# Designing an antibody Fv against a TNFR-Cys domain

The target is a TNFR-Cys domain-containing protein from Callorhinchus milii.

Target sequence: MGLNPGFLLFFTWPLVDVMTVDDCQEHEYWAEGGNCVACKECGAGLELSQDCGFGTGGDGQCVRCGHNRYKETWGFGKCKRCLSCSLFNRLQKSNCTALSNSVCGDCLVG

Starting antibody Fv, numbered sequentially along each chain: VH: QVQLQESGPGLVKPSQTLSLTCTVSAYSISGGPLWNWIRQHPGKGLEWIGYIFYSGRTNYNPSLKSRVTISRDTSKNQFSLKLSSVTAADTAVYYCAREDFDLGIDSWGQGTTLTVSS VL: DIQMTQSPSSLSASVGDRVTITCRASQNISDFLAWYQQKPGKVPKPLIYSASKLHSGVPSRFSGSGSGTDFTLTISSLQPEDVATYFCHQYYSYPSTFGAGTKLELK

The two are predicted to dock like this:
């Protein structure tokens, strides 16, 4: 950018990086105040009380997996639905718990 | 039948660190899921202090988080509480307890009284 | 934090009476509510889990009901050995929290 004598001075404003909700990553939400904040992680058997990620959601509580749901590991994500062994025509070898899926055994006969 | 027994000092001076140990028998603490410390203040209800998960991760009551450390020694089948900078307000009966995600607390320790006094 | 409001704080009843104790959660806790019995000078003992299910060895005169925010412990016919303080406990969200207790005495 050149200036000739007699021209008015041009002021270049510095480009200011403005964050938007679209800048939030998979495990971040758009907080009040206009920035991305890390989603809360929850322990095994627990999930965040609201969705969180890609700019949506917010600061929630770690709450118990609902009945017939489980989450085996600490981290992000929602509890998953346990298998129903009877729907697969199998005996139930171990029960669904908040920490672990059902384990199915032998086929049901008859 | 799982059994839990607290051990530690009965008396601690203000500003010191309380250290309690829970010895678990007839069940492995690696079997989990949650190993809790809970206290009962004189004439008051129960307060959850925190837990250590069977994997070793911890969760603490935010009201105490800056002063609490819960740890475990799986080789001795024990888990422990350290509470720093104690005051008279920390005087209570301290319980260790096993918690199941479905059953809630299914086993309580015998309780140990901590008195904070000059 | 989820606050648990337990009522009444104390209660006197006669042997054979039906006793009802209530617990209200400040937020929906589904059915993740337990009841504990603490006899004088003793440690708490599990009574009820999942709002309505009896722990092993608990007499059938004890029952629990409720879901969401309002919960009830009932003793259908009070016995002398039921003199205790009763606590509710939400284990839905951490920090888990307890009611202040209901002290039950004989008339």
């Amino acid at each position: 950018m050149g200036l000739n004598p007699g021209f008015l001075l041009f002021f270049t404003w510095p480009l200011v990086d403005v964050m938007t909700v679209d800048d939030c990553q998979e495990h971040e939400y758009w907080a009040e105040g206009g920035n991305c904040v890390a989603c809360k992680e929850c322990g095994a058997g627990l999930e965040l009380s609201q969705d969180c990620g890609f700019g949506t959601g917010g600061d929630g509580q770690c709450v118990r997996c609902g009945h017939n749901r489980y989450k085996e590991t600490w981290g992000f994500g929602k509890c998953k639905r346990c298998l129903s062994c009877s729907l697969f025509n199998r005996l139930q070898k171990s029960n669904c718990t908040a920490l672990s899926n059902s384990v199915c055994g032998d086929c049901l006969v008859g | 039948q799982v059994q839990l027994q607290e051990s530690g000092p009965g008396l601690v001076k203000p500003s010191q660190t309380l250290s309690l140990t829970c010895t678990v028998s007839a069940y492995s603490i690696s079997g989990g899921p949650l190993w809790n410390w809970i206290r009962q203040h004189p004439g008051k209800g129960l307060e959850w202090i925190g837990y250590i998960f069977y994997s070793g991760r911890t969760n603490y009551n935010p009201s105490l988080k800056s002063r609490v450390t819960i740890s475990r020694d799986t080789s001795k089948n024990q888990f422990s509480l350290k509470l720093s900078s104690v005051t008279a307000a920390d005087t209570a009966v301290y319980y260790c307890a096993r918690e199941d995600f479905d059953l809630g607390i299914d086993s309580w320790g015998q309780g140990t009284t901590l008195t904070v006094s000059s | 934090d989820i606050q648990m409001t337990q009522s009444p704080s104390s209660l006197s009843a006669s042997v054979g009476d039906r006793v009802t104790i209530t617990c209200r959660a400040s937020q929906n806790i589904s059915d993740f509510l337990a009841w504990y019995q603490q006899k004088p000078g003793k440690v708490p003992k599990p009574l009820i889990y999942s709002a309505s299910k009896l722990h092993s060895g608990v007499p059938s005169r004890f029952s629990g009901s409720g879901s969401g925010t309002d919960f009830t412990l009932t003793i259908s016919s009070l016995q002398p050995e039921d003199v205790a303080t009763y606590f509710c406990h939400q284990y839905y969200s951490y920090p888990s929290t307890f009611g202040a207790g209901t002290k039950l005495e004989l008339k």

All structures and effects on binding here are computed predictions, and none has been tested by experiment.

1. What happens when light-chain Phe32 is mutated to Tyr? The candidate scores below the starting design, which remains the running best. Phe32, in CDR-L1, rests against the target's Arg64 and His67. Tyrosine keeps the ring and adds only a hydroxyl, yet the mutant cannot be placed reliably on the target, so there are no new contacts to explain the drop.

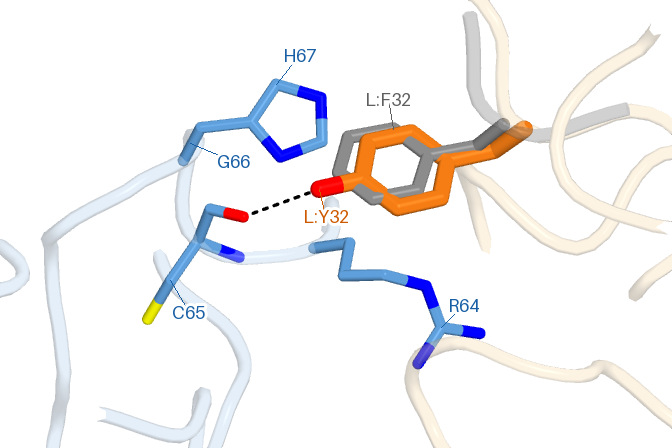
Light-chain Phe32 to Tyr, with the old side chain in gray, the new one in orange and target Arg64, Cys65, Gly66 and His67 in blue. Each close-up shows one of several predicted models, with close polar atoms joined by dashes; the text follows the consensus of the predictions, so the two can differ.

2. What if light-chain Phe32 to Tyr comes with light-chain Asp31 to Leu, heavy-chain Tyr54 to Asn and heavy-chain Phe101 to Tyr? This scores far below the running best. In the starting design, Asp31 hydrogen-bonds to target His67, Tyr54 touches target Leu99, and Phe101 of CDR-H3 sits among target Gly45, Arg64, Ala98 and Leu99. Leucine cannot replace the aspartate's hydrogen bond, and a hydroxyl may be unwelcome beside Ala98 and Leu99. The new complex is too uncertain to confirm either idea.

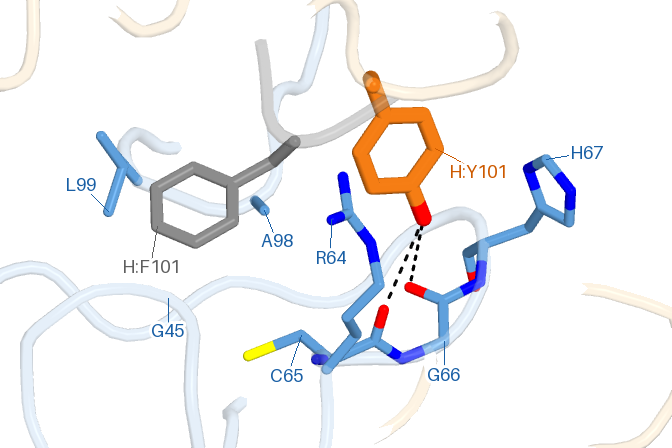
Heavy-chain Phe101 to Tyr, shown with target residues including Gly45, Arg64, Ala98 and Leu99.

3. How do heavy-chain Phe101 to Leu, light-chain Asp31 to Pro and light-chain Phe32 to Leu fare together? They score far below the running best, with no dependable binding geometry. Both phenylalanines lie against target Arg64, and leucine keeps their hydrophobic character without their flat faces. That may matter, although proline also removes the side chain that bonds to target His67 and could reshape CDR-L1.

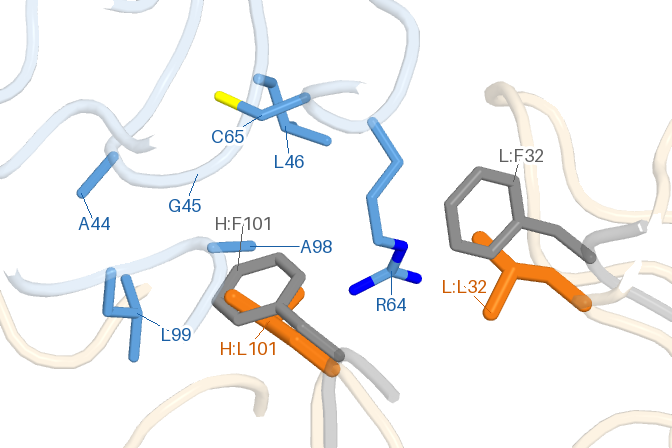
Heavy-chain Phe101 to Leu and light-chain Phe32 to Leu, with the target around Gly45, Arg64 and Leu99.

4. What comes of heavy-chain Ser55 to Asp, heavy-chain Thr58 to Ala and light-chain Ser93 to Ala? The candidate scores above the running best, and all three mutations carry forward. In CDR-L3, Ser93's hydrogen bond to target Gln61 gives way to simple packing by alanine, while neighboring Tyr94 gains a backbone-to-backbone hydrogen bond with target Cys62. Closer pairing with the target strand is a plausible explanation. The two CDR-H2 positions make no lasting target contact before or after, but could contribute indirectly.

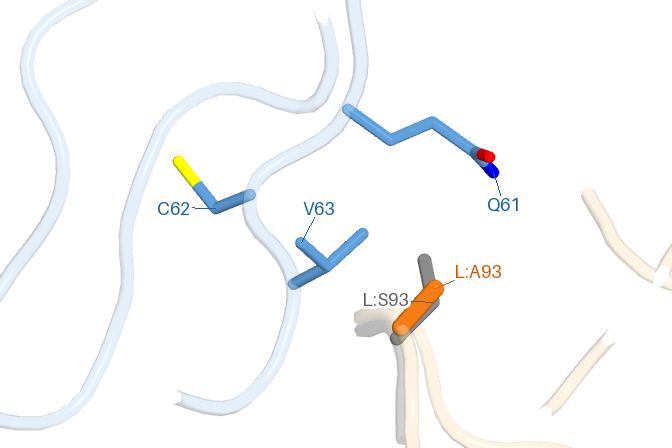
Light-chain Ser93 to Ala beside target Gln61, Cys62 and Val63.

5. What does heavy-chain Asp102 to Glu do? It scores about level with the running best and is not kept. This CDR-H3 aspartate only grazes target Arg64. Glutamate carries the same negative charge on a longer side chain, but the contact stays just as marginal.

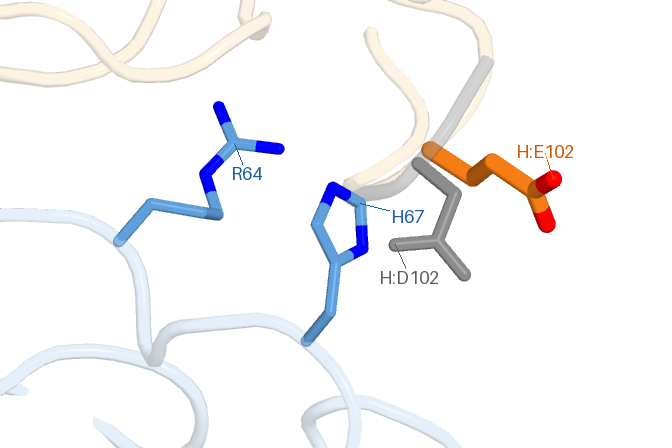
Heavy-chain Asp102 to Glu, with target Arg64 and His67.

6. How does the design respond to heavy-chain Pro33 to Gln, heavy-chain Arg57 to Lys and light-chain Phe32 to Val? It scores below the running best. Lysine still lies against target Trp74, as arginine did, and glutamine gives up only a faint touch on target Leu99. The clearer change is in CDR-L1, where valine reaches target Arg64 but not His67, and light-chain Asp31 stops packing against His67 too. Losing the ring may loosen this edge of the interface, though that mutation is not tested alone.

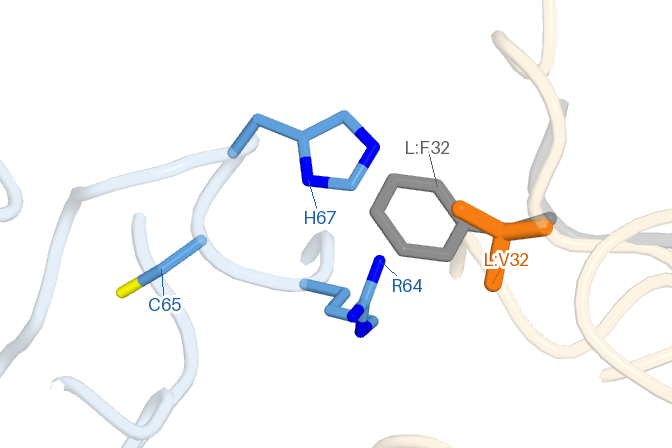
Light-chain Phe32 to Val, with target Arg64, Cys65 and His67.

7. What about heavy-chain Phe53 to Tyr, heavy-chain Tyr54 to Ser and light-chain Asp31 to Ser? The set scores about the same as the running best, which stays in place. Phe53, in CDR-H2, touches target Ala44; tyrosine also hydrogen-bonds to that residue's backbone and reaches target Gly43 and Trp74. Meanwhile, Ser54 loses contact with target Leu99, and Ser31 only brushes target His67. The gains and losses may cancel, or each may count for little.

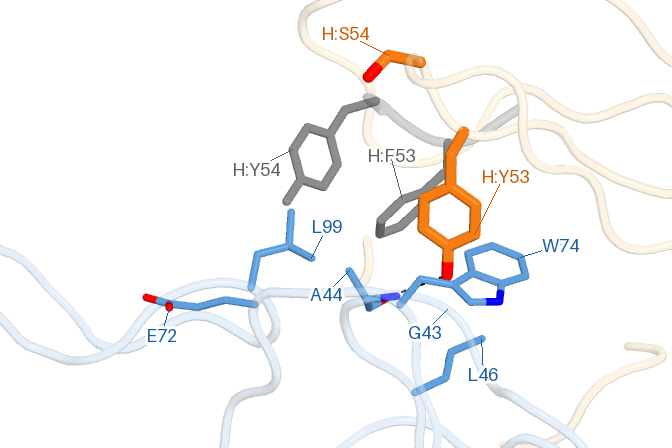
Heavy-chain Phe53 to Tyr and Tyr54 to Ser, with target residues including Gly43, Ala44, Trp74 and Leu99.

8. Where do heavy-chain Arg57 to Leu, light-chain Gln27 to Glu and light-chain Tyr92 to Arg lead? The candidate scores far below the running best, and its position on the target is unresolved. Beforehand, Arg57 leans on target Trp74, Gln27 skims target Gln61, and Tyr92 covers target Val63 while pairing with the backbone of Arg64. A new positive charge near that arginine could be unfavorable, as could removing a cation from beside the tryptophan ring.

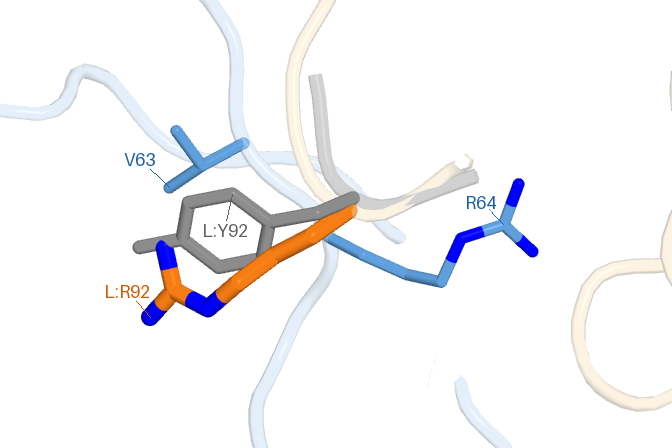
Light-chain Tyr92 to Arg, with target Val63 and Arg64.

9. What follows from heavy-chain Tyr54 to Val, Phe101 to Gln and Asp102 to Thr, together with light-chain Phe32 to Glu? The result scores far below the running best. The two phenylalanines against target Arg64 become flexible polar residues, and the rings touching target Leu99 disappear. Glutamate could in principle pair with the arginine, but no trustworthy complex emerges. Lost aromatic packing is a reasonable guess at the cause.

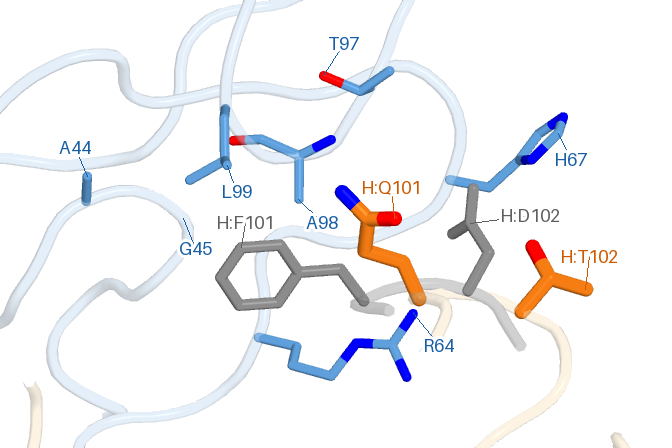
Heavy-chain Phe101 to Gln and Asp102 to Thr, with the target around Gly45, Arg64, His67 and Leu99.

10. How does a candidate with heavy-chain Gly32 to Asn, Asp102 to Glu and Ile105 to Val, plus light-chain Phe32 to Tyr, compare? It scores above the running best and replaces it, with all four mutations kept. Light-chain Tyr32 preserves the packing against target Arg64 and His67 and adds a hydrogen bond to the backbone of target Cys65. Heavy-chain Asn32 and Val105 have no consistent target contact, and Glu102 still only grazes Arg64. The new bond may help, but the same tyrosine lowered the starting design's score, and Glu102 alone was neutral. The gain therefore seems to depend on the combination, on the mutations inherited from candidate 4, or on indirect effects of Asn32 and Val105.

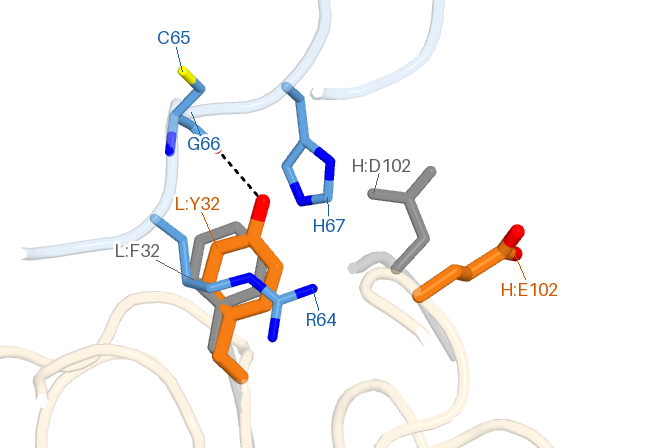
Light-chain Phe32 to Tyr and heavy-chain Asp102 to Glu, with target Arg64 through His67.

11. What is the effect of light-chain Tyr94 to Val? This single mutation scores above the running best and is carried forward. Tyrosine touches target Leu46 and hydrogen-bonds to Arg64. Valine gives up those contacts but keeps the backbone bond with target Cys62 and now packs against that residue. Its branched side chain favors an extended backbone, which may suit pairing with a strand. Elsewhere, heavy-chain Asp100 gains a backbone hydrogen bond to target Arg64, heavy-chain Phe53 leaves target Ala44, and light-chain Tyr32 trades its bond to target Cys65 for packing on Gly66. The smaller residue appears to let the interface settle differently.

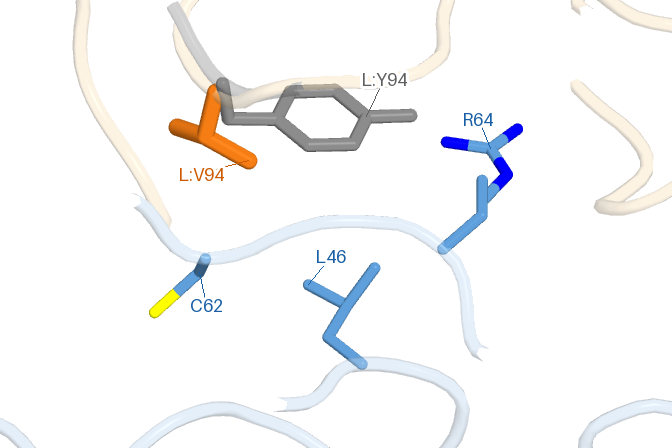
Light-chain Tyr94 to Val, with target Leu46, Cys62 and Arg64.

12. What happens with heavy-chain Arg57 to Gly, light-chain Tyr32 to Phe and light-chain Val94 to Phe? Together they score far below the running best. Glycine loses the contact with target Trp74. Phe94 holds the backbone bond to target Cys62 without valine's packing, and Phe32 stays on target Arg64 while touching His67 in place of Gly66. Heavy-chain Phe53 shifts from target Gly43 to Ala44, and heavy-chain Asp100 loses its bond to Arg64. Much of the previous rearrangement is undone, which may compound the loss at Trp74.

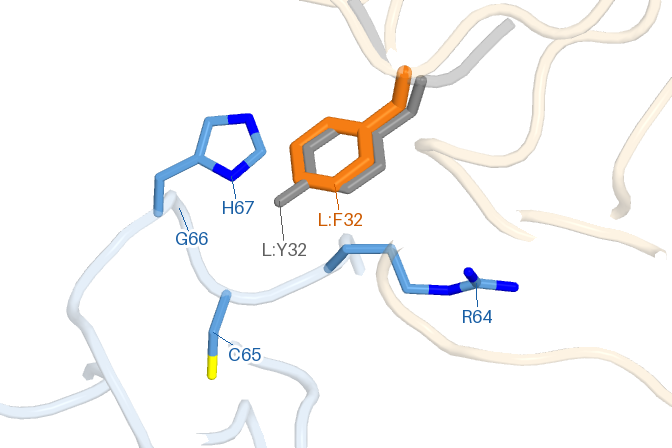
Light-chain Tyr32 to Phe, with target Arg64, Cys65, Gly66 and His67.

13. How do heavy-chain Pro33 to Gly and light-chain Tyr91 to His, Tyr92 to Ile and Val94 to Ile perform? This candidate scores far below the running best. The three original CDR-L3 residues line target Cys62, Val63 and Arg64 with packing and backbone hydrogen bonds, whereas Pro33 scarcely meets target Leu99. Changing so much of CDR-L3 may disturb its fit along the strand, but the modeled complex is too unreliable to show how.

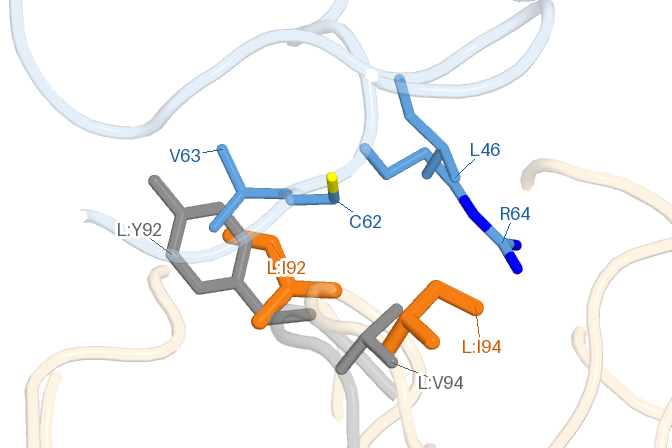
Light-chain Val94 to Ile and Tyr92 to Ile, with target Leu46, Cys62, Val63 and Arg64.

14. What does heavy-chain Tyr54 to Gly change? The candidate scores roughly even with the running best and is not adopted. The tyrosine's contact with target Leu99 vanishes, but heavy-chain Asn32 now packs there, and heavy-chain Phe101 picks up target Ala44. Other loops seem able to compensate, making this ring dispensable in the present design.

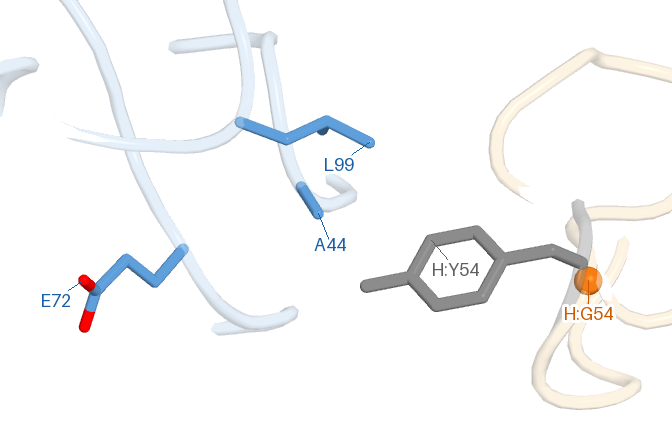
Heavy-chain Tyr54 to Gly, with target Ala44, Glu72 and Leu99.

15. What results from heavy-chain Asn59 to Thr, heavy-chain Phe101 to Leu and light-chain Tyr92 to Arg? The combination scores below the running best. Leu101 retains the backbone bond to target Arg64 and the packing on Arg64, Ala98 and Leu99, but falls short of Gly45 and Leu46. Thr59 loses a slight touch on target Leu46, and heavy-chain Asp100 no longer bonds to Arg64. Arg92 preserves the tyrosine's contacts, so the smaller side chain at 101 is a likely contributor, although the added charge could also matter.

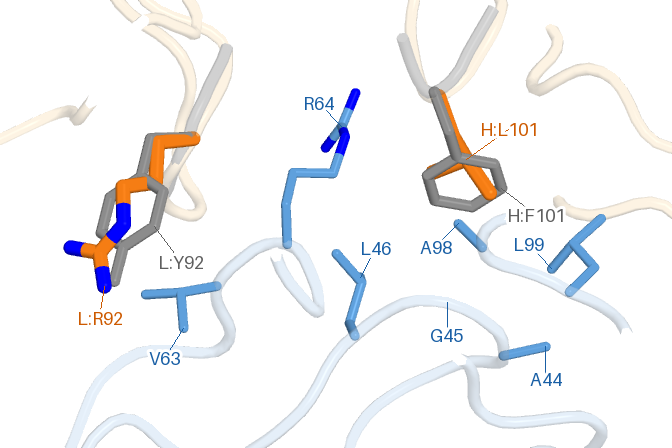
Heavy-chain Phe101 to Leu and light-chain Tyr92 to Arg, with target residues including Gly45, Leu46, Val63, Arg64 and Leu99.

The overall best is candidate 11, which scores far above the starting design and has a confidently predicted interface. It carries heavy-chain Gly32 to Asn, Ser55 to Asp, Thr58 to Ala, Asp102 to Glu and Ile105 to Val, with light-chain Phe32 to Tyr, Ser93 to Ala and Tyr94 to Val.

Final sequence: VH: QVQLQESGPGLVKPSQTLSLTCTVSAYSISGNPLWNWIRQHPGKGLEWIGYIFYDGRANYNPSLKSRVTISRDTSKNQFSLKLSSVTAADTAVYYCAREDFELGVDSWGQGTTLTVSS VL: DIQMTQSPSSLSASVGDRVTITCRASQNISDYLAWYQQKPGKVPKPLIYSASKLHSGVPSRFSGSGSGTDFTLTISSLQPEDVATYFCHQYYAVPSTFGAGTKLELK

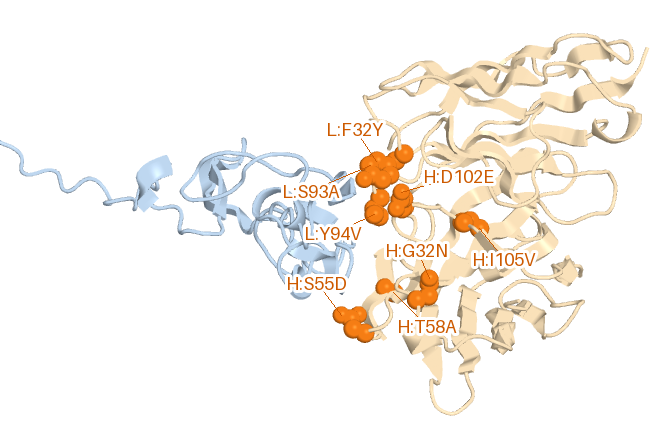
The whole final complex, with the target in pale blue, the binder in pale orange and side chains that differ from the start as orange spheres.

The predictions favor a binder that surrounds target Arg64 and follows the strand leading up to it. Heavy-chain Glu99 forms a salt bridge with that arginine, while heavy-chain Asp100 and Phe101 and light-chain Tyr91 and Tyr92 hydrogen-bond to it through their backbones. Phenylalanine is the preferred side chain at heavy-chain 101, where it also spans target Gly45, Leu46, Ala98 and Leu99. Light-chain 32 appears to want a ring too, with the choice of Phe or Tyr depending on the rest of the design.

Along the strand, the favored light-chain pattern is tyrosines at 91 and 92 followed by compact nonpolar residues: Ala93 against target Gln61 and Val94 against target Cys62. Of the retained mutations, only the valine shows a benefit on its own. Heavy-chain Arg57 against target Trp74 looks worth keeping, while heavy-chain 54 tolerates losing its ring and heavy-chain 102 accepts either acidic residue.

The predictions argue against nonaromatic residues at heavy-chain 101 or light-chain 32, a bulky ring at light-chain 94, and replacement of light-chain Tyr92 or heavy-chain Arg57. Most of these cautions come from candidates with several mutations, so they are firmer as a pattern than for any one position.